# Designing a minibinder against a RusA family endodeoxyribonuclease

The target is a RusA family crossover junction endodeoxyribonuclease from Corynebacterium, or possibly one domain of it.

Target sequence: MIQFEVNGIPARQGSKNLIRRGGKTWMVENDKNLPAWRDAIKRAAPALEAPLNIPLTVSAEIRLASPKKPQFEAPATRNAGDLDKYARAIGDALEQAGVIRDDSRICQWHLMKRFAKEGEQLGALITIEPH

Starting binder sequence: MSEMERAARELFLLIGQNPLEKEYEGYRKIYEFYKAIINGEDYSKVPYFESVEEMLKDLKELLEKVKERVKREKQ

Backbone model:
């Protein structure tokens, strides 16, 4: 397996807003931090000579910012975002970084999101292993 | 990092970048047994090998086989 730490503000992918300009409508990502998050993943990811091109399992432990008065002990509100949207951002970034050939190689996800502990950096611990 | 962990990581990266079509199932058995070891799990529930030593021997042999294949393909 390979494992690496990503520091940054985790972002969601696949949540779209409708934007209307000049009489045309577009779908754009609503998480403004997505470009910076993808960049953080790409910088932290290992450099490979060729992308991994076998069935893979990807695991991610996602560390999110806690509000001062959280409704739950876990990031389970609407604003915390959907876990599958975080997975999409990670999968695309791994593909863009040349770590995996295609995110379709991911046959299994092991995901969790939690609040970062006191003094802990936001980000994710990412593990990639054969499926 | 132990010798076993280094070998397992090297084999994963090498096979992942240079897929083995017909030998992949044998590789999966090595990895499942290895994963049980590193997780401190009861590897008797993953009965592909009789011992850690048997698995490690097969892991190293496959690693050398894949290294040789990749070297020949680059020539």

All structures and outcomes here are computed predictions, and none has been measured in the laboratory.

## The loop and the second helix

Q: The first candidate changes the binder's glutamine 17 to tyrosine and lysine 35 to arginine. Gln17, on helix 1, touches the target's Leu48 and Ala50 and hydrogen-bonds to the backbone of Glu49 and Ala50. Lys35, on helix 2, forms a salt bridge with target Glu129. What happens?

A: The modelled interface deteriorates sharply, and the binder cannot be placed reliably. Arginine keeps the charge, so losing the glutamine's hydrogen bonds is a plausible cause, but the pair leaves this unresolved.

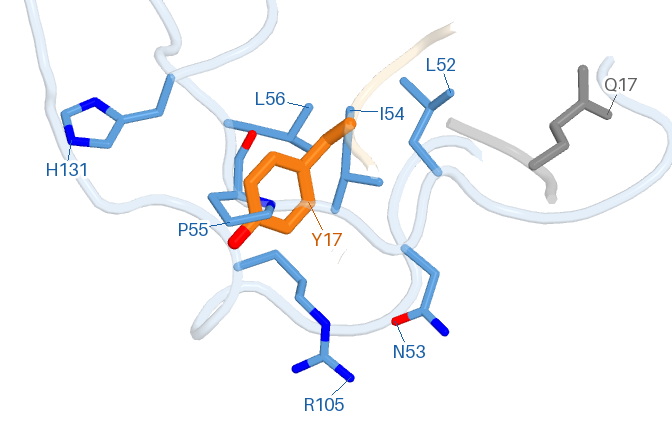
Glutamine 17 to tyrosine, overlaid on the earlier pose near target Leu52, Asn53 and Ile54, with the old side chain gray, the new one orange and target residues blue. Dashes in these pictures mark polar contacts in a single prediction; a bond that most other predictions lack is treated as absent in the text.

Q: The binder's Pro19, in the loop between helices 1 and 2, rests against target Asn53 and Ile54. How does proline 19 to histidine fare?

A: It is predicted to bind far worse, with no dependable placement. Proline's ring restricts the backbone and may hold the loop in a shape that fits the target.

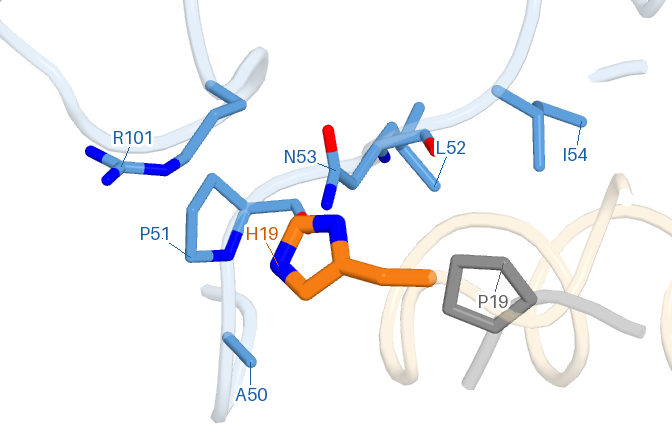
Proline 19 to histidine, overlaid on the earlier pose beside target Asn53 and Ile54.

Q: Ile37, on binder helix 2, has no consistent contact with the target. What follows from isoleucine 37 to phenylalanine?

A: The candidate underperforms in silico. Phe37 does not engage the target either, so contacts offer no explanation, though the larger ring might disturb the binder's own packing.

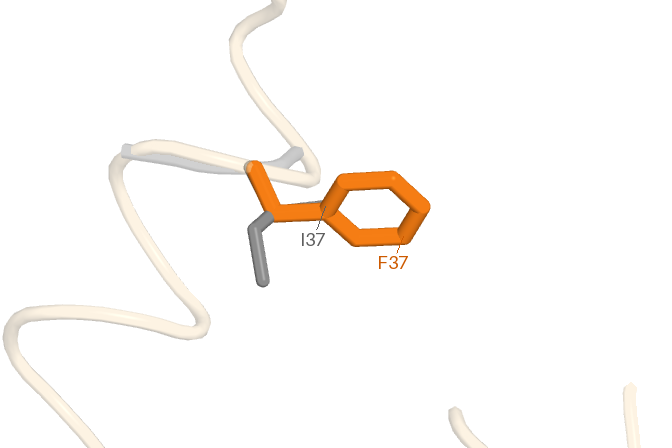
Isoleucine 37 to phenylalanine, with no target residue near enough to draw.

Q: Asn18, in the binder's loop, makes no lasting contact with the target. What does asparagine 18 to tyrosine do?

A: The modelled interface improves, and this candidate becomes the current lead. Tyr18 hydrogen-bonds to target Glu49. The longer side chain probably brings a donor within reach of a residue that asparagine misses.

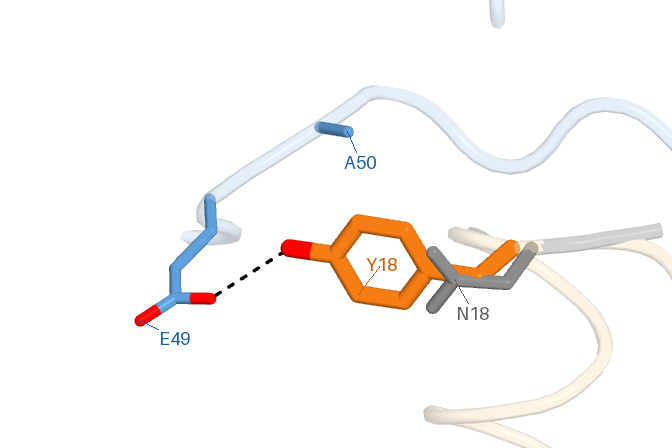
Asparagine 18 to tyrosine, with target Glu49 and Ala50.

## Around the target's two termini

Q: Neither Ala8 on binder helix 1 nor Glu32 on helix 2 touches the target consistently. What comes of alanine 8 to asparagine with glutamate 32 to lysine?

A: The candidate is expected to be a stronger binder, and both substitutions join Tyr18 in the current lead. Asn8 grazes target Met1, while Lys32 stays out of contact. Elsewhere, binder Tyr24 gains a hydrogen bond to the backbone of target His131, and binder Ile38 meets target Met1. The binder may settle slightly differently, but neither substitution can be credited alone.

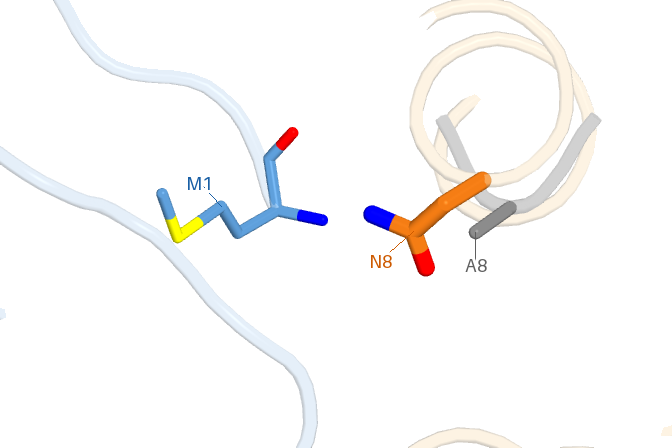
Alanine 8 to asparagine, with target Met1.

Q: On binder helix 1, Arg9 leans on target Ile2. On helix 2, Tyr24 covers target Ile54 and Pro55 and bonds to the His131 backbone. What is the effect of arginine 9 to leucine with tyrosine 24 to phenylalanine?

A: Predicted binding is about the same, and the current lead stays. Leu9 only brushes target Met1 and Ile2, and binder Leu13 loses contact with Ile2. Phe24 gives up the hydrogen bond but still covers target Ile54 and Pro55, suggesting that the ring matters more than its hydroxyl.

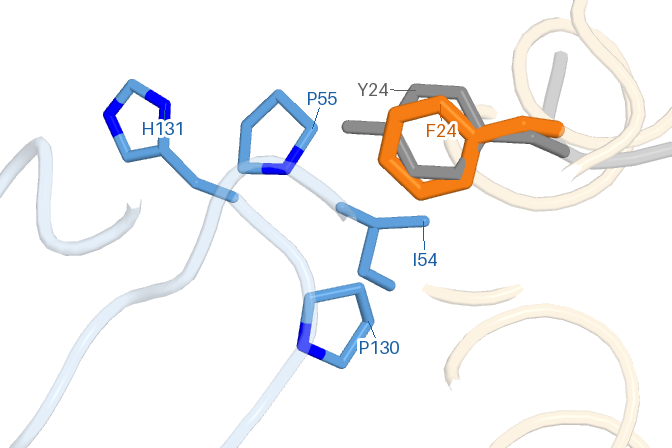
Tyrosine 24 to phenylalanine, with target Ile54, Pro55, Pro130 and His131.

## The face of the two helices

Q: Gly16, near the end of binder helix 1, makes a backbone-to-backbone hydrogen bond with target Asn53. How does glycine 16 to glutamine compare?

A: It underperforms badly in silico, and its position on the target becomes uncertain. A side chain may obstruct the close approach of the backbones, or the helix end may need a conformation that suits glycine.

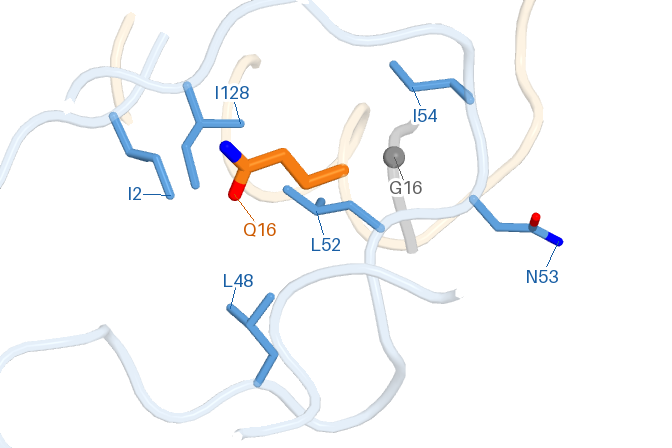
Glycine 16 to glutamine, overlaid on the earlier pose near target Leu52, Asn53 and Ile54.

Q: Phe12, on binder helix 1, nestles among target Met1, Ile2, Leu52, Ile54, Leu56, Ile128, Glu129 and Pro130. Binder Tyr24 touches target Ile54, Pro55 and the His131 backbone. What results from phenylalanine 12 to tyrosine with tyrosine 24 to leucine?

A: A much weaker binder is expected. Tyr12 hydrogen-bonds to the backbone of target Ile128 but loses Leu52 and Leu56, and Leu24 keeps only target Ile54. Binder Arg9, Gln17 and Ile38 also shed contacts. A hydroxyl may sit poorly in this largely hydrophobic pocket, and leucine covers less than a ring, so either could be responsible.

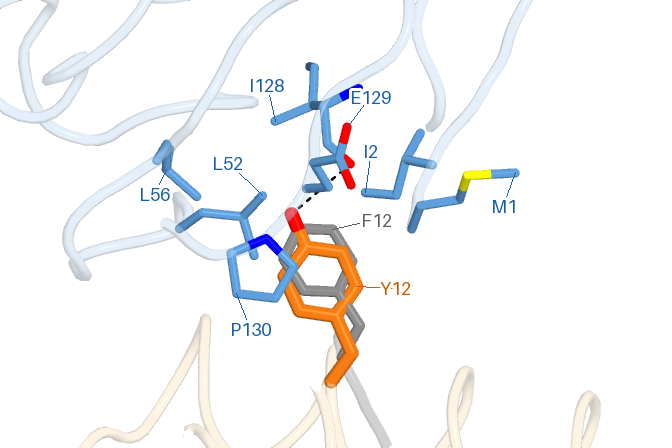
Phenylalanine 12 to tyrosine, among target Met1, Ile2, Leu52, Leu56 and Ile128.

Q: Tyr31, on binder helix 2, lies against target Met1, Glu129 and Pro130 and hydrogen-bonds to Glu129. What does tyrosine 31 to lysine bring?

A: The modelled interface deteriorates. Lys31 forms no salt bridge with target Glu129, instead touching Pro130 and His131 and bonding to the His131 backbone. Binder Tyr18 and Lys35 gain contacts, while Arg9 and Tyr24 lose some. A flexible chain seems a poor replacement for the ring's broad surface.

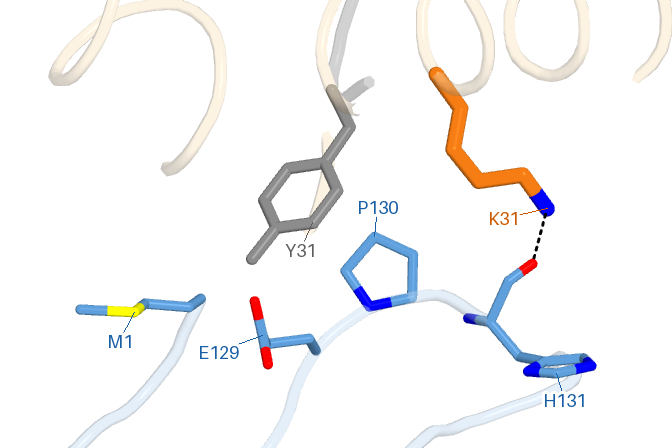
Tyrosine 31 to lysine, with target Met1, Glu129, Pro130 and His131.

Q: Leu13, on binder helix 1, touches target Ile2, and Arg28, on helix 2, hydrogen-bonds to the backbone of target His131. How does leucine 13 to isoleucine with arginine 28 to aspartate turn out?

A: It is predicted to bind much worse. Ile13 reaches target Ile2 and Leu48, but Asp28 disengages. Binder Arg9 and Gln17 lose packing, and Tyr18 loses its hydrogen bond. Aspartate is short and cannot donate arginine's bond, while isoleucine's branching is less favorable in a helix. Their separate effects are unknown.

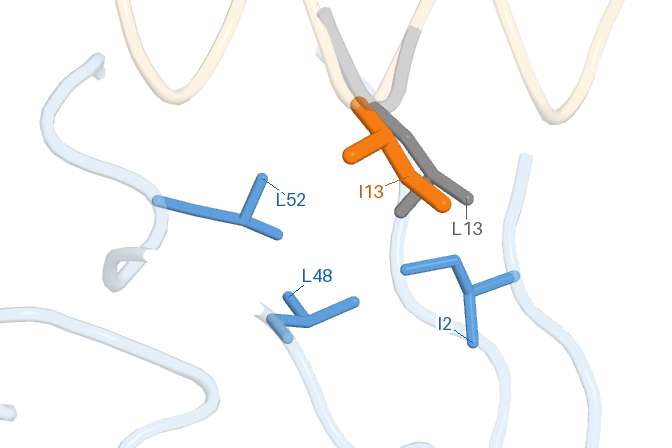
Leucine 13 to isoleucine, with target Ile2, Leu48 and Leu52.

Q: Binder Tyr24 still covers target Ile54 and Pro55 and bonds to the His131 backbone. What does tyrosine 24 to phenylalanine do alone?

A: The modelled interface is essentially unchanged, and the current lead keeps its tyrosine. Phe24 touches target Ile54, Pro55 and Pro130 without the hydrogen bond. The hydroxyl appears dispensable when the ring remains.

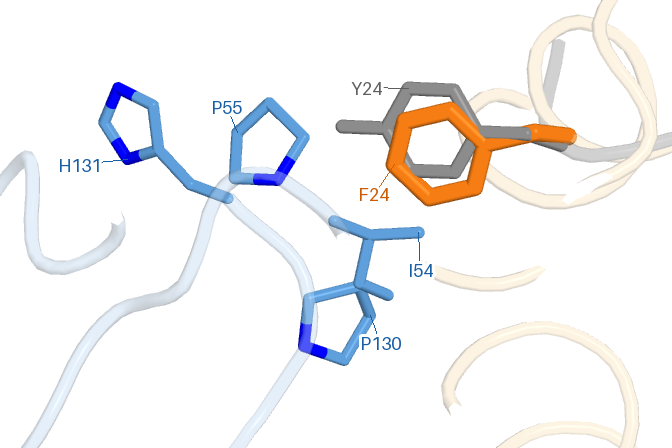
Tyrosine 24 to phenylalanine, beside target Ile54, Pro55, Pro130 and His131.

Q: Binder Arg9 leans on target Ile2, while Gly26, on binder helix 2, has no regular target partner. What about arginine 9 to leucine with glycine 26 to histidine?

A: The candidate outperforms the current lead in silico and replaces it. Leu9 only skims target Met1 and Ile2, and His26 makes no lasting contact. Binder Arg28 now also rests on target His131, while binder Ile38 leaves target Met1. These shifts hardly explain the gain. Replacing a glycine may steady helix 2, but His26 is never tried alone.

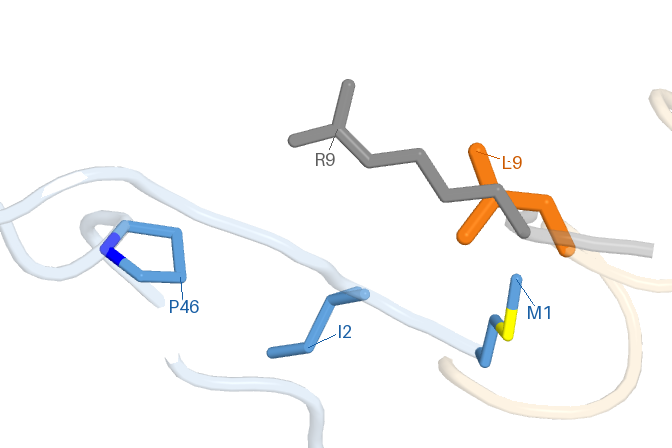
Arginine 9 to leucine, with target Met1, Ile2 and Pro46.

## Contacts with the target's loop and the Glu129 region

Q: Binder Tyr18 hydrogen-bonds to target Glu49, and binder Lys35 pairs with target Glu129. What happens with tyrosine 18 to aspartate and lysine 35 to tyrosine?

A: Predicted binding becomes far worse. Asp18 falls out of contact, and Tyr35 merely grazes target Glu129. Both glutamates lose a partner, and Glu49 may repel the aspartate, though the cost cannot be divided between the substitutions.

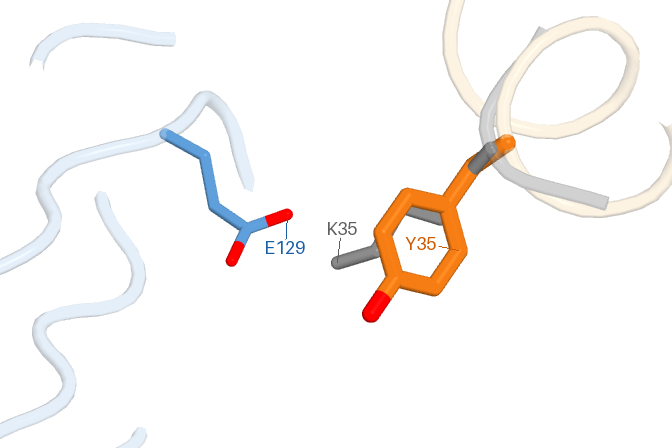
Lysine 35 to tyrosine, with target Glu129.

Q: Binder Leu13 contacts target Ile2, and binder Pro19 sits against target Asn53 and Ile54. How does leucine 13 to isoleucine with proline 19 to threonine fare?

A: The candidate underperforms severely in silico, with no trustworthy binding arrangement. As with histidine at 19, the loop may miss proline's rigidity. However, Ile13 also appears in an earlier poor candidate and could contribute.

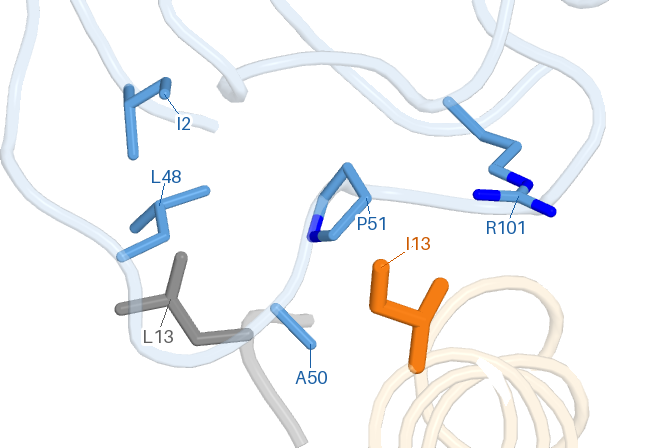
Leucine 13 to isoleucine, overlaid on the earlier pose near target Ile2, Leu48 and Ala50.

Q: Binder Phe12 fills the pocket between the target's terminal segments and Leu52, Ile54 and Leu56. Binder Tyr31 touches target Glu129 and Pro130 and hydrogen-bonds to Glu129. What follows from phenylalanine 12 to leucine with tyrosine 31 to phenylalanine?

A: This is expected to be a weaker binder. Leu12 reaches only target Met1 and Ile2. Phe31 lies on target Met1, Glu129 and Pro130 but cannot form the hydrogen bond. An underfilled pocket is a likely cause, although the missing hydroxyl may matter too.

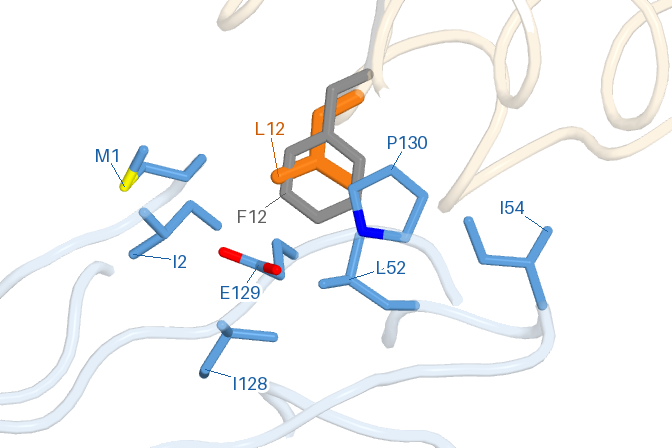
Phenylalanine 12 to leucine, with target Met1, Ile2, Leu52, Ile54 and Ile128.

Q: Binder Gly16 bonds through its backbone to target Asn53, while binder Gln17 touches target Ala50 and bonds to the backbone of Glu49 and Ala50. What is the result of glycine 16 to tyrosine with glutamine 17 to phenylalanine?

A: The modelled interface deteriorates drastically, leaving no credible placement. Two rings probably crowd the target's loop, and phenylalanine cannot supply glutamine's hydrogen bonds. Either change might be enough.

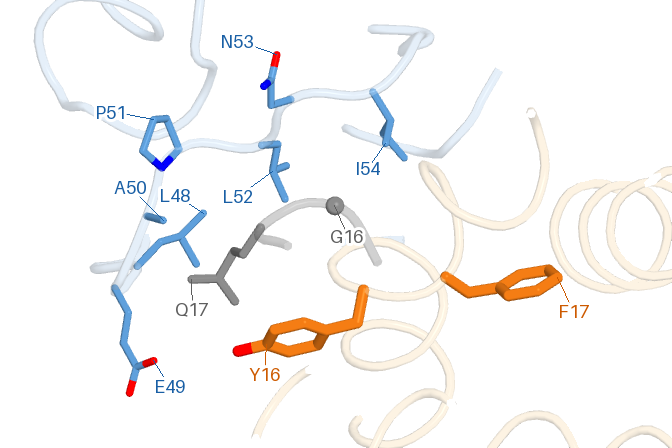
Glycine 16 to tyrosine and glutamine 17 to phenylalanine, overlaid on the earlier pose along target Leu48 to Ile54.

Q: With binder Gly16 bonded to the backbone of target Asn53, what does glycine 16 to alanine do?

A: It is predicted to bind far worse. Ala16 loses the bond and makes no other steady contact. Binder Pro19 slips off target Ile54, and binder Arg28 stops resting on target His131. That a methyl group costs so much suggests this position needs glycine's small size or backbone freedom.

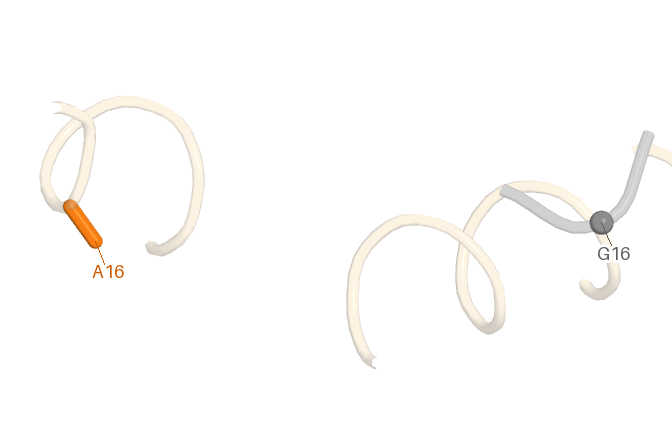
Glycine 16 to alanine, with the old binder overlaid on the new pose and no target residue near enough to draw.

## What the target wants

The best design overall carries alanine 8 to asparagine, arginine 9 to leucine, asparagine 18 to tyrosine, glycine 26 to histidine and glutamate 32 to lysine. It is predicted to bind far better than the starting design, and its interface is modelled with confidence.

Final binder sequence: MSEMERANLELFLLIGQYPLEKEYEHYRKIYKFYKAIINGEDYSKVPYFESVEEMLKDLKELLEKVKERVKREKQ

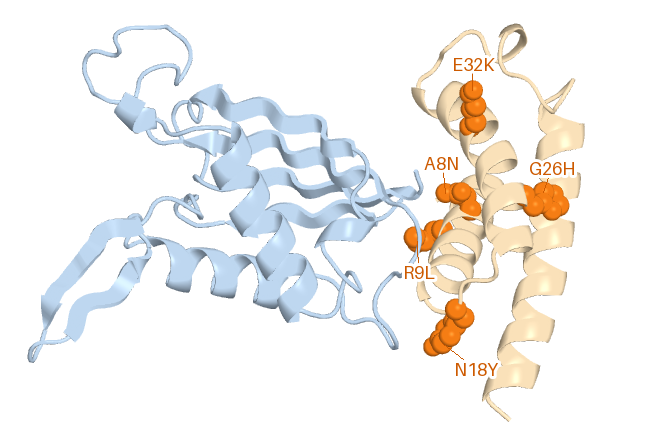
The final complex, with the target pale blue, the binder pale orange and side chains that differ from the start as orange spheres.

Along the target's loop, the predictions favor a binder with Gly16 for the backbone bond to Asn53, Pro19 against Asn53 and Ile54, and a long hydrogen-bond donor such as Tyr18 for Glu49. They also favor keeping Gln17 for its backbone partners and Phe12 in the hydrophobic pocket, with Leu13 nearby on target Ile2, although those positions are only varied in pairs.

On binder helix 2, they favor an aromatic ring, tyrosine or phenylalanine, at 24 over target Ile54 and Pro55, and Tyr31 against target Glu129 and Pro130, which binder Tyr27 also touches. The best design keeps positive side chains at the target's polar edges: Arg28 for His131, Lys35 for Glu129 and, on helix 3, the unvaried Lys74 for Glu49.

The clearest things to avoid, by these predictions, are a side chain at binder position 16, histidine at 19, lysine at 31 and phenylalanine at 37. Paired substitutions also caution against rings at 17, aspartate at 18 or 28, and a smaller or more polar residue at 12.